Side-chain replacements in a minibinder against an SCP domain-containing protein

The target was an SCP domain-containing protein from Chengkuizengella.

Target sequence: MKKGDTLTSKKSSFQQYQYIQSDTYIPDEFEFEVFFLTNEQRVSNKLTPLTLNANISNVANIKSKDMLINQYFDHTSPTYGSPFDMMKSFGLNYRAAAENIAAGQNTPAKVVNGWMNSSGHRANILSSSYTQIGVGYYYGSNSNYRHYWTQQFLTPFSS

Starting binder sequence: QRRITYTMELIEEEDENGRRRQLLLQIREEIDDDGRRRRYSYLVLVEVDDNGNTTFTLLESTEEQ

Predicted complex (target, then binder):
């Protein structure tokens, strides 16, 4: 699949990347699709959709990469500690947080469906305790599961 | 068999008060084994919050066949 600008007629489309700083993490298509599908489940259950936060997505992506590179599948990282330790060490502030992980599913639809069919994972997706989400996806053919997925949910302290 | 393509476009527009806002339009097209096309369009508001974080809020989604 090719990612890129389209030929559609839009206001200032060729100049728009100035607002997003060059070091800002931009979720890829799979990460966005997980975000869209997660919010579809929430809206279907009469919940407020979550806002995707690029900084949470960066941490979630690092978690997915960490699981692949260090060959583990667990909420606790041998490098970063618990999900909560990791989020804090990367500068995320929150008064409530949770994490879902998955490995092996090769599409966003499969991973979200799998989470929704697991009571603990579904509870995180359908919780009214969180306002923001980040999604991480990492692929590596030289690994046990090849496809690694992370959702991280939080509510920040008031800004 | 199932073929999926993604496109993303960043769009800037101006509201009635002259404030600029950034939108991300993501389009996913699927072609099933039967040759049926489905197109999913997602319109996403891109903002920078008070802490400097870039955030993405889904404004609209549509499905067409």
């Amino acid at each position: 699949m090719k990612k890129g600008d389209t030929l559609t007629s839009k206001k200032s489309s060729f100049q728009q990347y100035q607002y997003i700083q060059s070091d800002t993490y931009i979720p890829d298509e799979f990460e966005f699709e997980v975000f869209f599908l997660t919010n579809e489940q929430r809206v279907s259950n009469k919940l407020t959709p979550l806002t995707l936060n690029a900084n949470i997505s960066n941490v979630a992506n690092i978690k997915s990469k960490d699981m692949l590179i260090n060959q583990y599948f667990d909420h606790t990282s041998p490098t970063y500690g618990s999900p909560f330790d990791m989020m804090k060490s990367f500068g995320l502030n929150y008064r409530a947080a949770a994490e879902n992980i998955a490995a092996g599913q090769n599409t966003p639809a499969k991973v979200v469906n799998g989470w929704m069919n697991s009571s603990g994972h579904r509870a995180n997706i359908l919780s009214s305790s969180y306002t923001q989400i980040g999604v991480g996806y990492y692929y590596g053919s030289n690994s046990n599961y090849r496809h690694y997925w992370t959702q991280q949910f939080l509510t920040p302290f008031s800004s | 068999q199932r073929r999926i393509t993604y496109t993303m476009e960043l769009i800037e527009e101006e509201d009635e008060n002259g404030r600029r806002r950034q939108l991300l339009l993501q389009i996913r097209e699927e072609i099933d084994d039967d040759g049926r096309r489905r197109r999913y369009s997602y319109l996403v508001l891109v903002e920078v919050d008070d802490n400097g974080n870039t955030t993405f809020t889904l404004l609209e989604s549509t499905e067409e066949q």

All structures and effects described here were computed, with outcomes judged from interface scores, and none was measured by experiment.

(1) The first candidate carried Y6K/Q22I. In the binder's first strand, Tyr6 lay against the target's helical Glu29, Phe30 and Glu33 and hydrogen-bonded to Glu33, while Gln22, in the second strand, only grazed target Gln16, Tyr19 and Ile20. The candidate was inferior by the score, and the starting design remained the incumbent. Lys6 reached only target Glu29, Ile22 met target Tyr17 and Tyr19, and the binder moved, losing contacts at Met8, Arg28 and Val46. A flexible lysine may have been a poor substitute for a broad ring even beside acidic residues, although Q22I could have shared the blame.

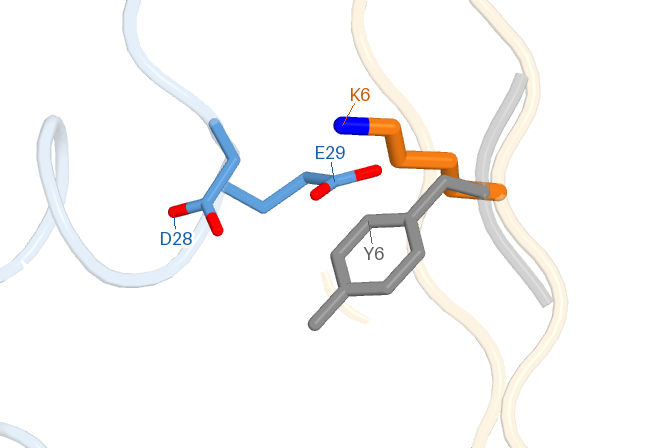
Y6K beside target Asp28 and Glu29, with the old side chain in gray, the new one in orange and the target's residues in blue. In every panel, a dashed line is a polar contact in that particular model; the text goes by what most predictions agree on, which may be fewer bonds.

(2) L10V shortened a first-strand leucine that brushed target Ile20. The predicted effect was neutral, and the incumbent was retained. The binder settled differently and Val10 found no consistent partner, which suggested that the original contact had contributed little.

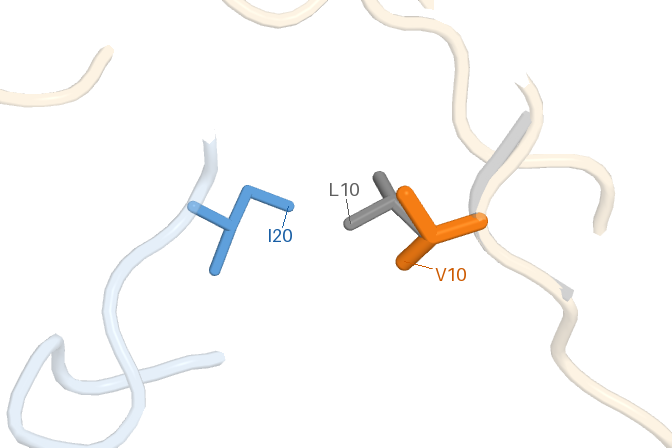
L10V, shown with target Ile20.

(3) Binder Glu14, also in the first strand, had no lasting contact with the target when it was replaced in E14D. Candidate and incumbent were comparable by the score, so the replacement was set aside. Asp14 likewise stayed clear of the target despite some movement of the binder. Shortening an acidic side chain outside the interface apparently mattered little.

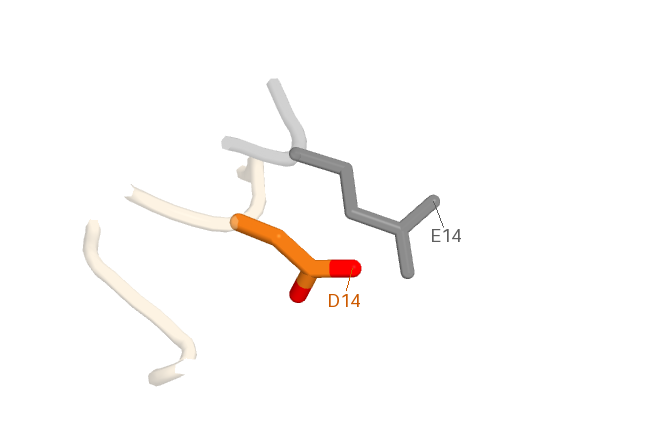
E14D, with no target residue close enough to be drawn.

(4) The next candidate combined M8R/E29D/E63Y. Binder Met8, in the first strand, rested on target Glu29 and Phe32, whereas the binder's own Glu29 and Glu63 had no regular partners on the target. This candidate was superior by the score and became the incumbent, with all three replacements carried forward. Arg8 kept the methionine's contacts and added a salt bridge to target Glu29, a hydrogen bond to the backbone of target Pro27 and contact with target Asp28. As the binder adjusted, its Gln26 engaged target Glu29 and its Tyr6 lost the hydrogen bond to target Glu33. Arginine offers both a hydrocarbon stem and a positive tip, a plausible fit for this aromatic and acidic patch. The new Asp29 and Tyr63 remained out of contact, but the credit could not be assigned to Arg8 alone.

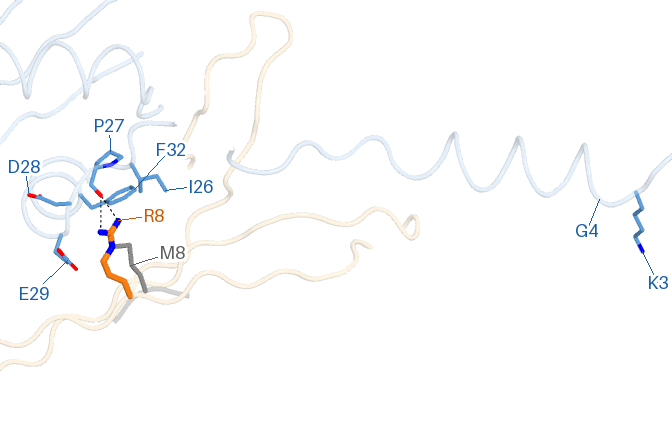
M8R among target residues including Pro27, Asp28, Glu29 and Phe32.

(5) F56E placed an acid in the binder's fourth strand. Phe56 had nestled among target Pro27, Phe32, Leu52 and Ala54, and its backbone was hydrogen-bonded to that of Leu52, a target strand residue. The predicted effect was strongly negative, and the incumbent stood. No reliable binding arrangement emerged, so new contacts could not be assigned. The likely cause was the exchange of a large nonpolar ring for a charge that would be costly to bury in these hydrophobic surroundings.

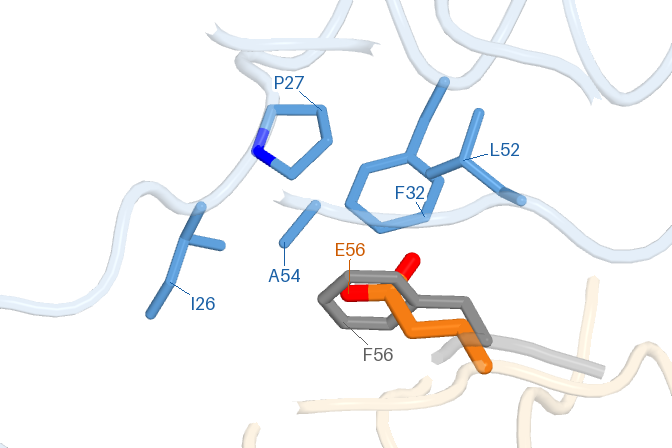
F56E laid onto the earlier design's pose, with target Ile26, Pro27, Phe32, Leu52 and Ala54.

(6) In the binder's third strand, V48I enlarged a valine that made only glancing contact with target Gln18. The score did not distinguish the candidate from the incumbent, which was kept. Ile48 had no persistent partner, and in the altered pose binder Thr54 no longer lay against target Ala54. The added methyl group seemed to have nothing useful to reach.

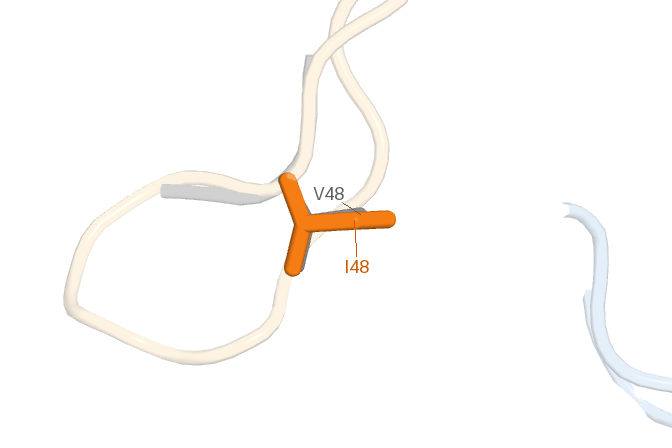
V48I, with no target residue within drawing range.

(7) The combination V48I/F56Y changed both the peripheral Val48 and Phe56, whose ring sat among target Pro27, Phe32, Leu52 and Ala54. Its predicted effect was negligible, and neither replacement was adopted. Ile48 was again out of contact. Tyr56 preserved the contacts with target Phe32 and Leu52 and the backbone hydrogen bond, though not the contacts with Pro27 and Ala54. Elsewhere binder Tyr6 and Gln26 engaged target Glu33 while binder Thr54 lost packing. Since V48I alone had been neutral, tyrosine appeared tolerable at position 56, presumably because it kept an uncharged aromatic ring.

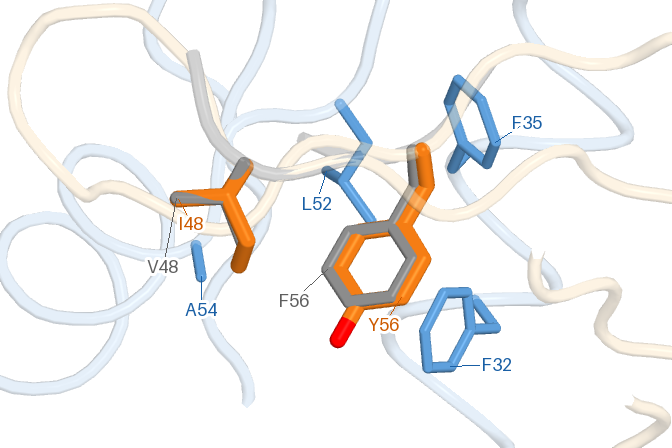
V48I/F56Y, shown with target Phe32, Phe35, Leu52 and Ala54.

(8) E12Q/V44S removed the charge from binder Glu12, which touched target Tyr19, and put a small polar residue in place of third-strand Val44, which leaned on target Phe36. The predicted effect was positive, and both replacements passed into the new incumbent. Gln12 merely skimmed target Ser9, and Ser44 had only slight contact with target Phe36. In the repositioned binder, Gln22 met target Tyr19, Gln26 met target Phe32 and Thr57 hydrogen-bonded to target Thr51, while Tyr6 and Arg8 gave up some packing. The replaced residues' own contacts did not explain the gain. It may have come from the new seating, and neither replacement was tested separately.

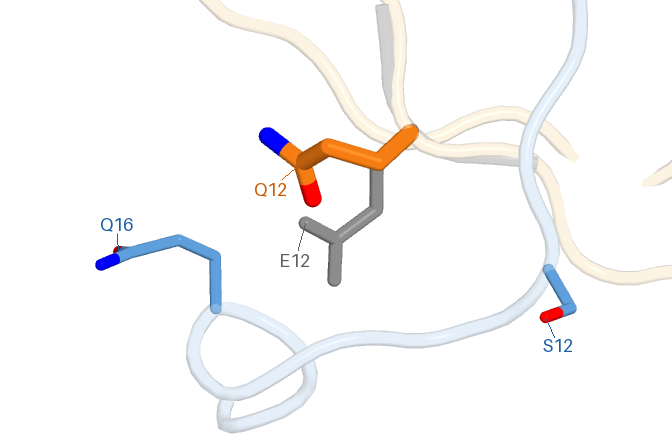
E12Q near target Ser12 and Gln16.

(9) R28E reversed the charge of the binder's second-strand Arg28, which lay along target Glu33 and formed a salt bridge with it. By the score the candidate was inferior, and it was discarded. Glu28 brought a negative charge close to target Glu33, and the displaced binder also lost the salt bridge from Arg8 to target Glu29 and the contact of Gln22 with target Tyr19. Turning an attraction into a repulsion was the most probable cause.

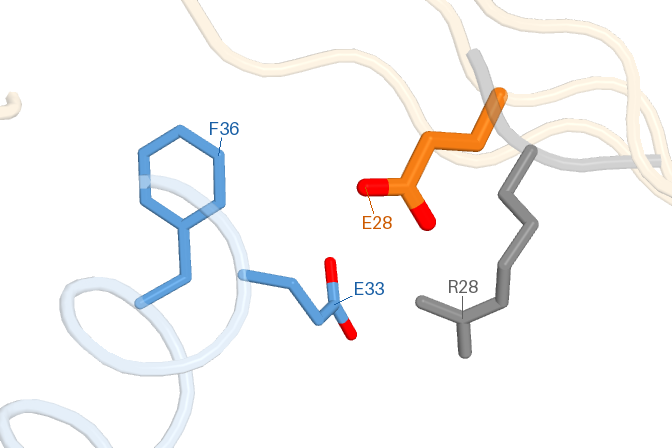
R28E beside target Glu33 and Phe36.

(10) F56K introduced a basic side chain at binder Phe56, which now contacted target Ile20, Phe32 and Leu52 and retained its backbone bond to Leu52. The candidate proved far inferior by the score, leaving the incumbent in place. The complex could not be modelled with confidence. Charges of both signs had now failed here while tyrosine had been tolerated, which pointed to a need for a large, uncharged side chain.

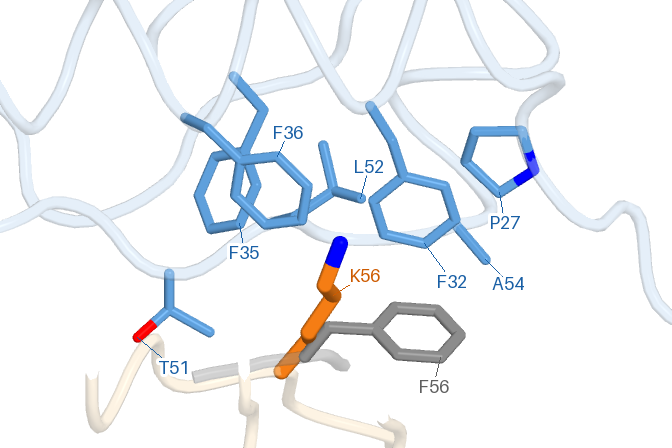
F56K laid onto the earlier design's pose, among target residues including Pro27, Phe32, Phe35 and Leu52.

(11) Y6F/Y42Q altered binder Tyr6, then in contact with target Glu29, and third-strand Tyr42, which rested against target Phe36. A large negative effect was predicted, and the pair was rejected. The binder had no dependable placement on the target. Loss of the hydroxyl at position 6, loss of the ring at position 42, or both might have been responsible, and this candidate could not separate them.

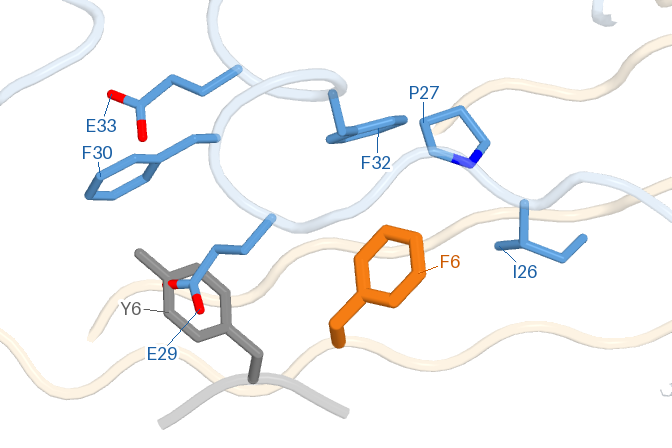
Y6F with nearby target residues including Glu29, Phe30, Phe32 and Glu33.

(12) L24R/L58E put charges in place of binder Leu24, in the second strand, and Leu58, in the fourth. These leucines touched target Phe32 and Phe36, respectively. The candidate was markedly inferior by the score and was not taken further. Its binding geometry was too uncertain for contacts to be described. Both leucines had covered aromatic faces of the target's helix, which charged groups would probably shield poorly, although the share of each replacement was unknown.

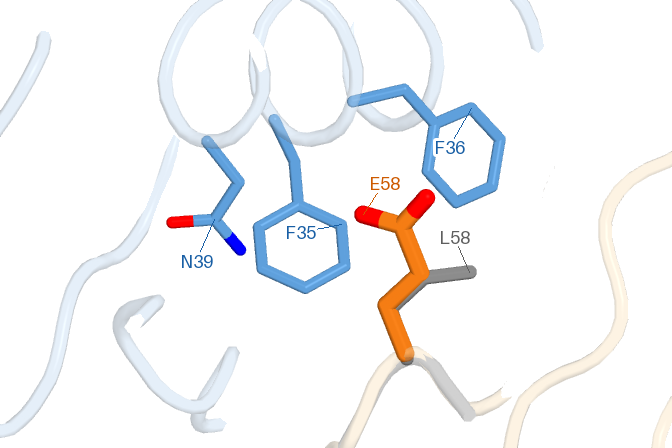
L58E laid onto the earlier design's pose, with target Phe35, Phe36 and Asn39.

(13) Q26F gave an aromatic ring to the second-strand position where binder Gln26 contacted target Phe32 and Phe36. Superior by the score, this candidate replaced the incumbent. Phe26 lay against both target phenylalanines and also reached target Glu29. With the accompanying movement, binder Tyr6 regained target Phe30 and its hydrogen bond to target Glu33, while binder Gln22 left target Tyr19. The gain belonged to this single replacement, most likely because a nonpolar ring complemented the exposed aromatic surface better than an amide did.

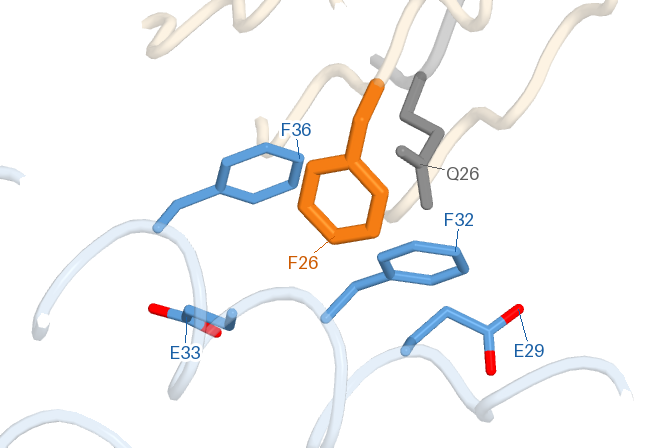
Q26F beside target Glu29, Phe32, Glu33 and Phe36.

(14) V48I was applied to the new incumbent, in which binder Val48 had no sustained contact with the target. The predicted effect was again neutral, and valine stayed. Ile48 just reached target Tyr19. In the adjusted pose binder Phe26 gained contact with target Glu33, and binder Asn53 lost its hydrogen bond to target Asn55. Position 48 still seemed too peripheral for so small a change to register.

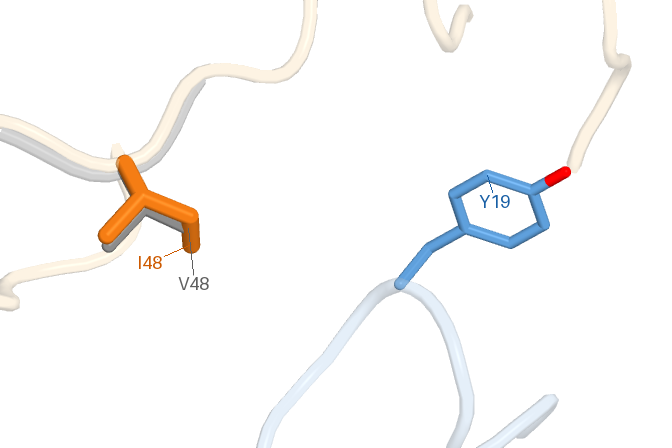
V48I, shown with target Tyr19.

(15) R28Y/S44T replaced binder Arg28, the salt-bridge partner of target Glu33, together with Ser44, which lightly touched target Phe36. The predicted effect was negative, so the incumbent was unchanged. Tyr28 contacted target Glu33 and Phe36 and hydrogen-bonded to the backbone of target Glu29 and Glu33, and Thr44 met Phe36 more fully. However, the salt bridge was gone, binder Tyr6 had separated from target Glu33, and binder Leu24 from target Phe32. The added contacts apparently did not repay these losses, though neither replacement was isolated.

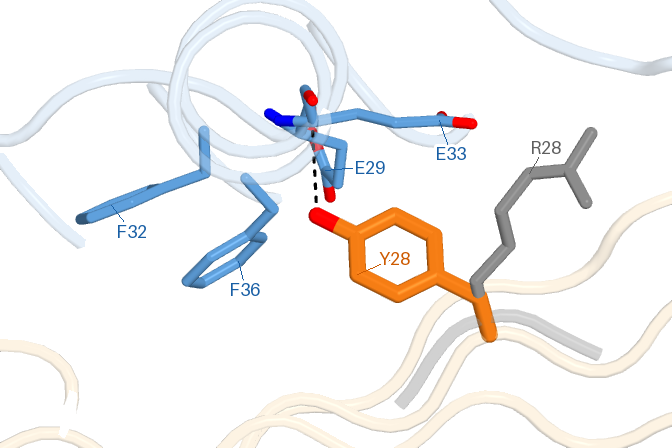
R28Y with target Glu29, Phe32, Glu33 and Phe36.

(16) R28E was next examined in the Phe26 background, where binder Arg28 still paired with target Glu33. Once more the candidate was inferior by the score and was dropped. Glu28 sat near the like-charged Glu33 of the target, and although the binder moved, no other contacts were lost. This strengthened the inference that the local charge pairing itself mattered.

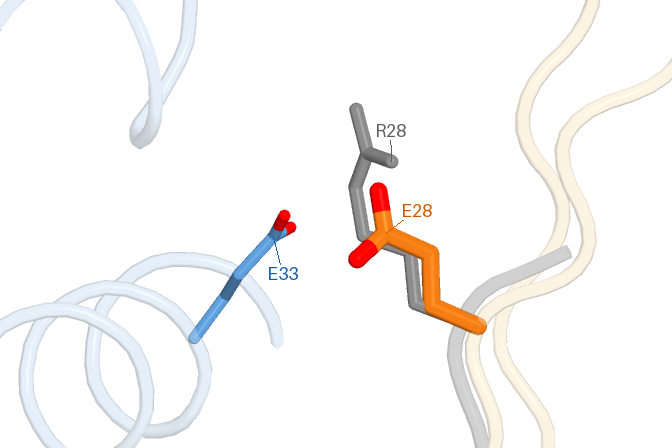
R28E next to target Glu33.

(17) R8M/N53R restored methionine at binder position 8 and introduced arginine into the fourth strand. Arg8 had contacted target Glu29 and Phe32, with a salt bridge to Glu29 and a hydrogen bond to the Pro27 backbone, and binder Asn53 had hydrogen-bonded to target Asn55. The candidate was about level with the incumbent by the score and was not adopted. Met8 kept the packing without the polar bonds, Arg53 only grazed target Asn55, Gly91 and Asn93, and binder Phe26 gained contact with target Glu33. Either the lost bonds were dispensable in this background or other changes offset them, so the earlier gain could not safely be attributed to the Arg8 salt bridge.

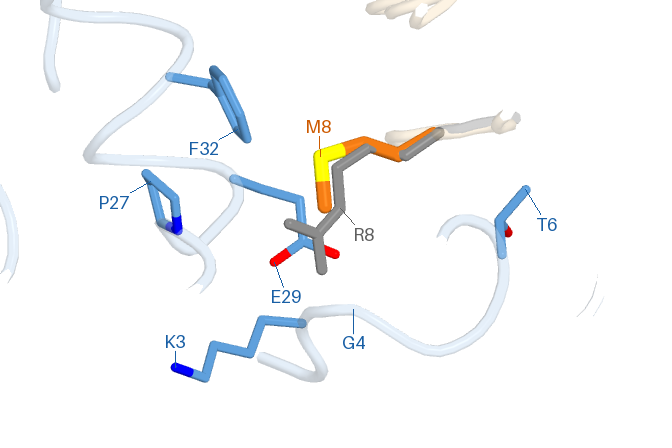
R8M among target residues including Pro27, Glu29 and Phe32.

(18) S44F/T54V/F56Y changed three binder residues. Ser44 was in marginal contact with target Phe36, Thr54 shared a backbone hydrogen bond with target Ala54, and Phe56 touched target Phe32 and Leu52. The predicted effect was sharply negative, and none of the replacements was kept. Phe44 reached target Phe32 and Phe35, Tyr56 added contact with target Pro27, and the backbone bonds at positions 54 and 56 survived. Binder Asn53 gained hydrogen bonds, but Tyr6 lost target Phe30, and Arg8 lost both target Phe32 and its salt bridge. Because Tyr56 had been tolerated earlier, one possibility was that the bulky Phe44 had unseated the binder, although T54V or the combination could not be excluded.

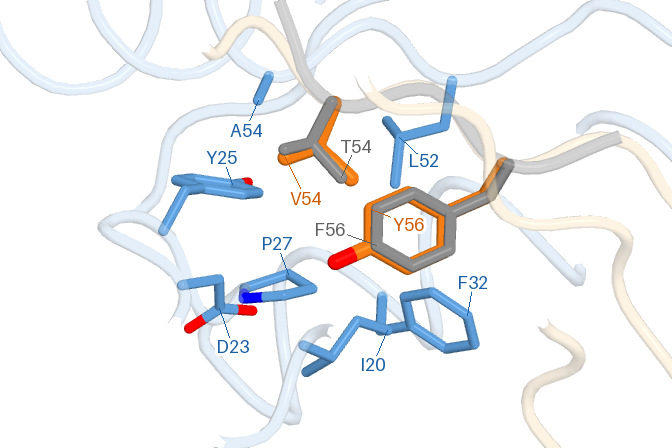
T54V/F56Y, shown with target residues including Pro27, Phe32, Leu52 and Ala54.

(19) F26Y/N51S added a hydroxyl to binder Phe26, which lay on target Glu29, Phe32 and Phe36, and shortened the loop residue Asn51, which faintly touched target Asn93. The score placed the candidate as far inferior to the incumbent, which was retained. Tyr26 kept the ring's contacts and hydrogen-bonded to the backbone of target Glu29, while Ser51 had no stable partner. The binder shifted, losing the Arg8 salt bridge and the contacts of Tyr6 with target Glu33 and of Tyr42 with target Glu40. Accommodating the hydroxyl may have disturbed neighbouring interactions, but the contacts did not fully account for so large a loss, and N51S might have contributed.

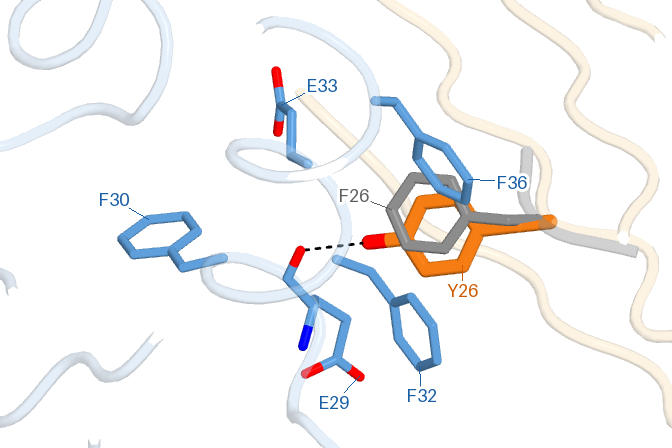
F26Y with target Glu29, Phe30, Phe32, Glu33 and Phe36.

The best design overall was candidate 13, which carried M8R/E12Q/Q26F/E29D/V44S/E63Y. It was far superior to the starting design by the score, and its interface was predicted with confidence.

Final binder sequence: QRRITYTRELIQEEDENGRRRQLLLFIRDEIDDDGRRRRYSYLSLVEVDDNGNTTFTLLESTYEQ

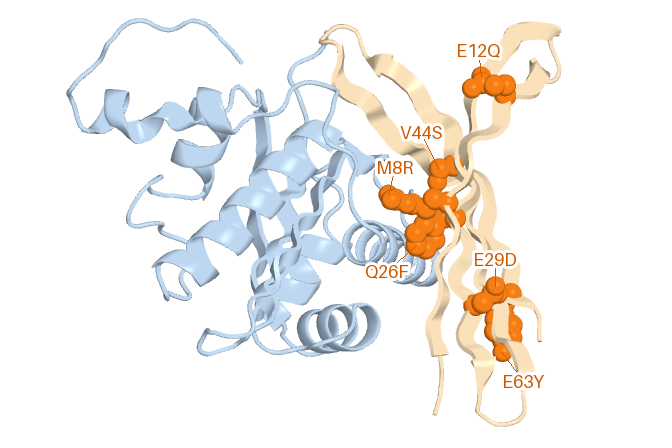
The whole final complex, with the target in pale blue, the binder in pale orange and the side chains that differ from the start as orange spheres.

The predictions favored a binder that covered the target's helical Phe32 and Phe36 with nonpolar side chains while pairing a strand with the target's backbone at Leu52 and Ala54. Binder Phe56 served both purposes and appeared to need a large uncharged residue, with tyrosine tolerated in one background. Phenylalanine at binder position 26 was the clearest individual gain, and Leu24, Tyr42 and Leu58 completed the cover. Binder Thr54 supplied the backbone bond to target Ala54, supported by contacts from binder Asn53, Thr55 and Thr57 to target Asn55, Asn53 and Thr51.

Around this core, the predictions favored positive or hydrogen-bonding partners for the target's glutamates. Binder Arg28 against target Glu33 was the best supported, while Tyr6 bonded to target Glu33 and Tyr42 to target Glu40, although those tyrosines were changed only in combination. Position 8 seemed to accept either arginine or methionine across target Glu29 and Phe32, and conservative changes at binder positions 10, 14 and 48 made little difference. The clearest things to avoid were a charge at binder position 56 and an acid at position 28. On the less certain evidence of combined replacements, the predictions also disfavored charges at binder positions 24 and 58, a bulky residue at 44 and tyrosine at 26.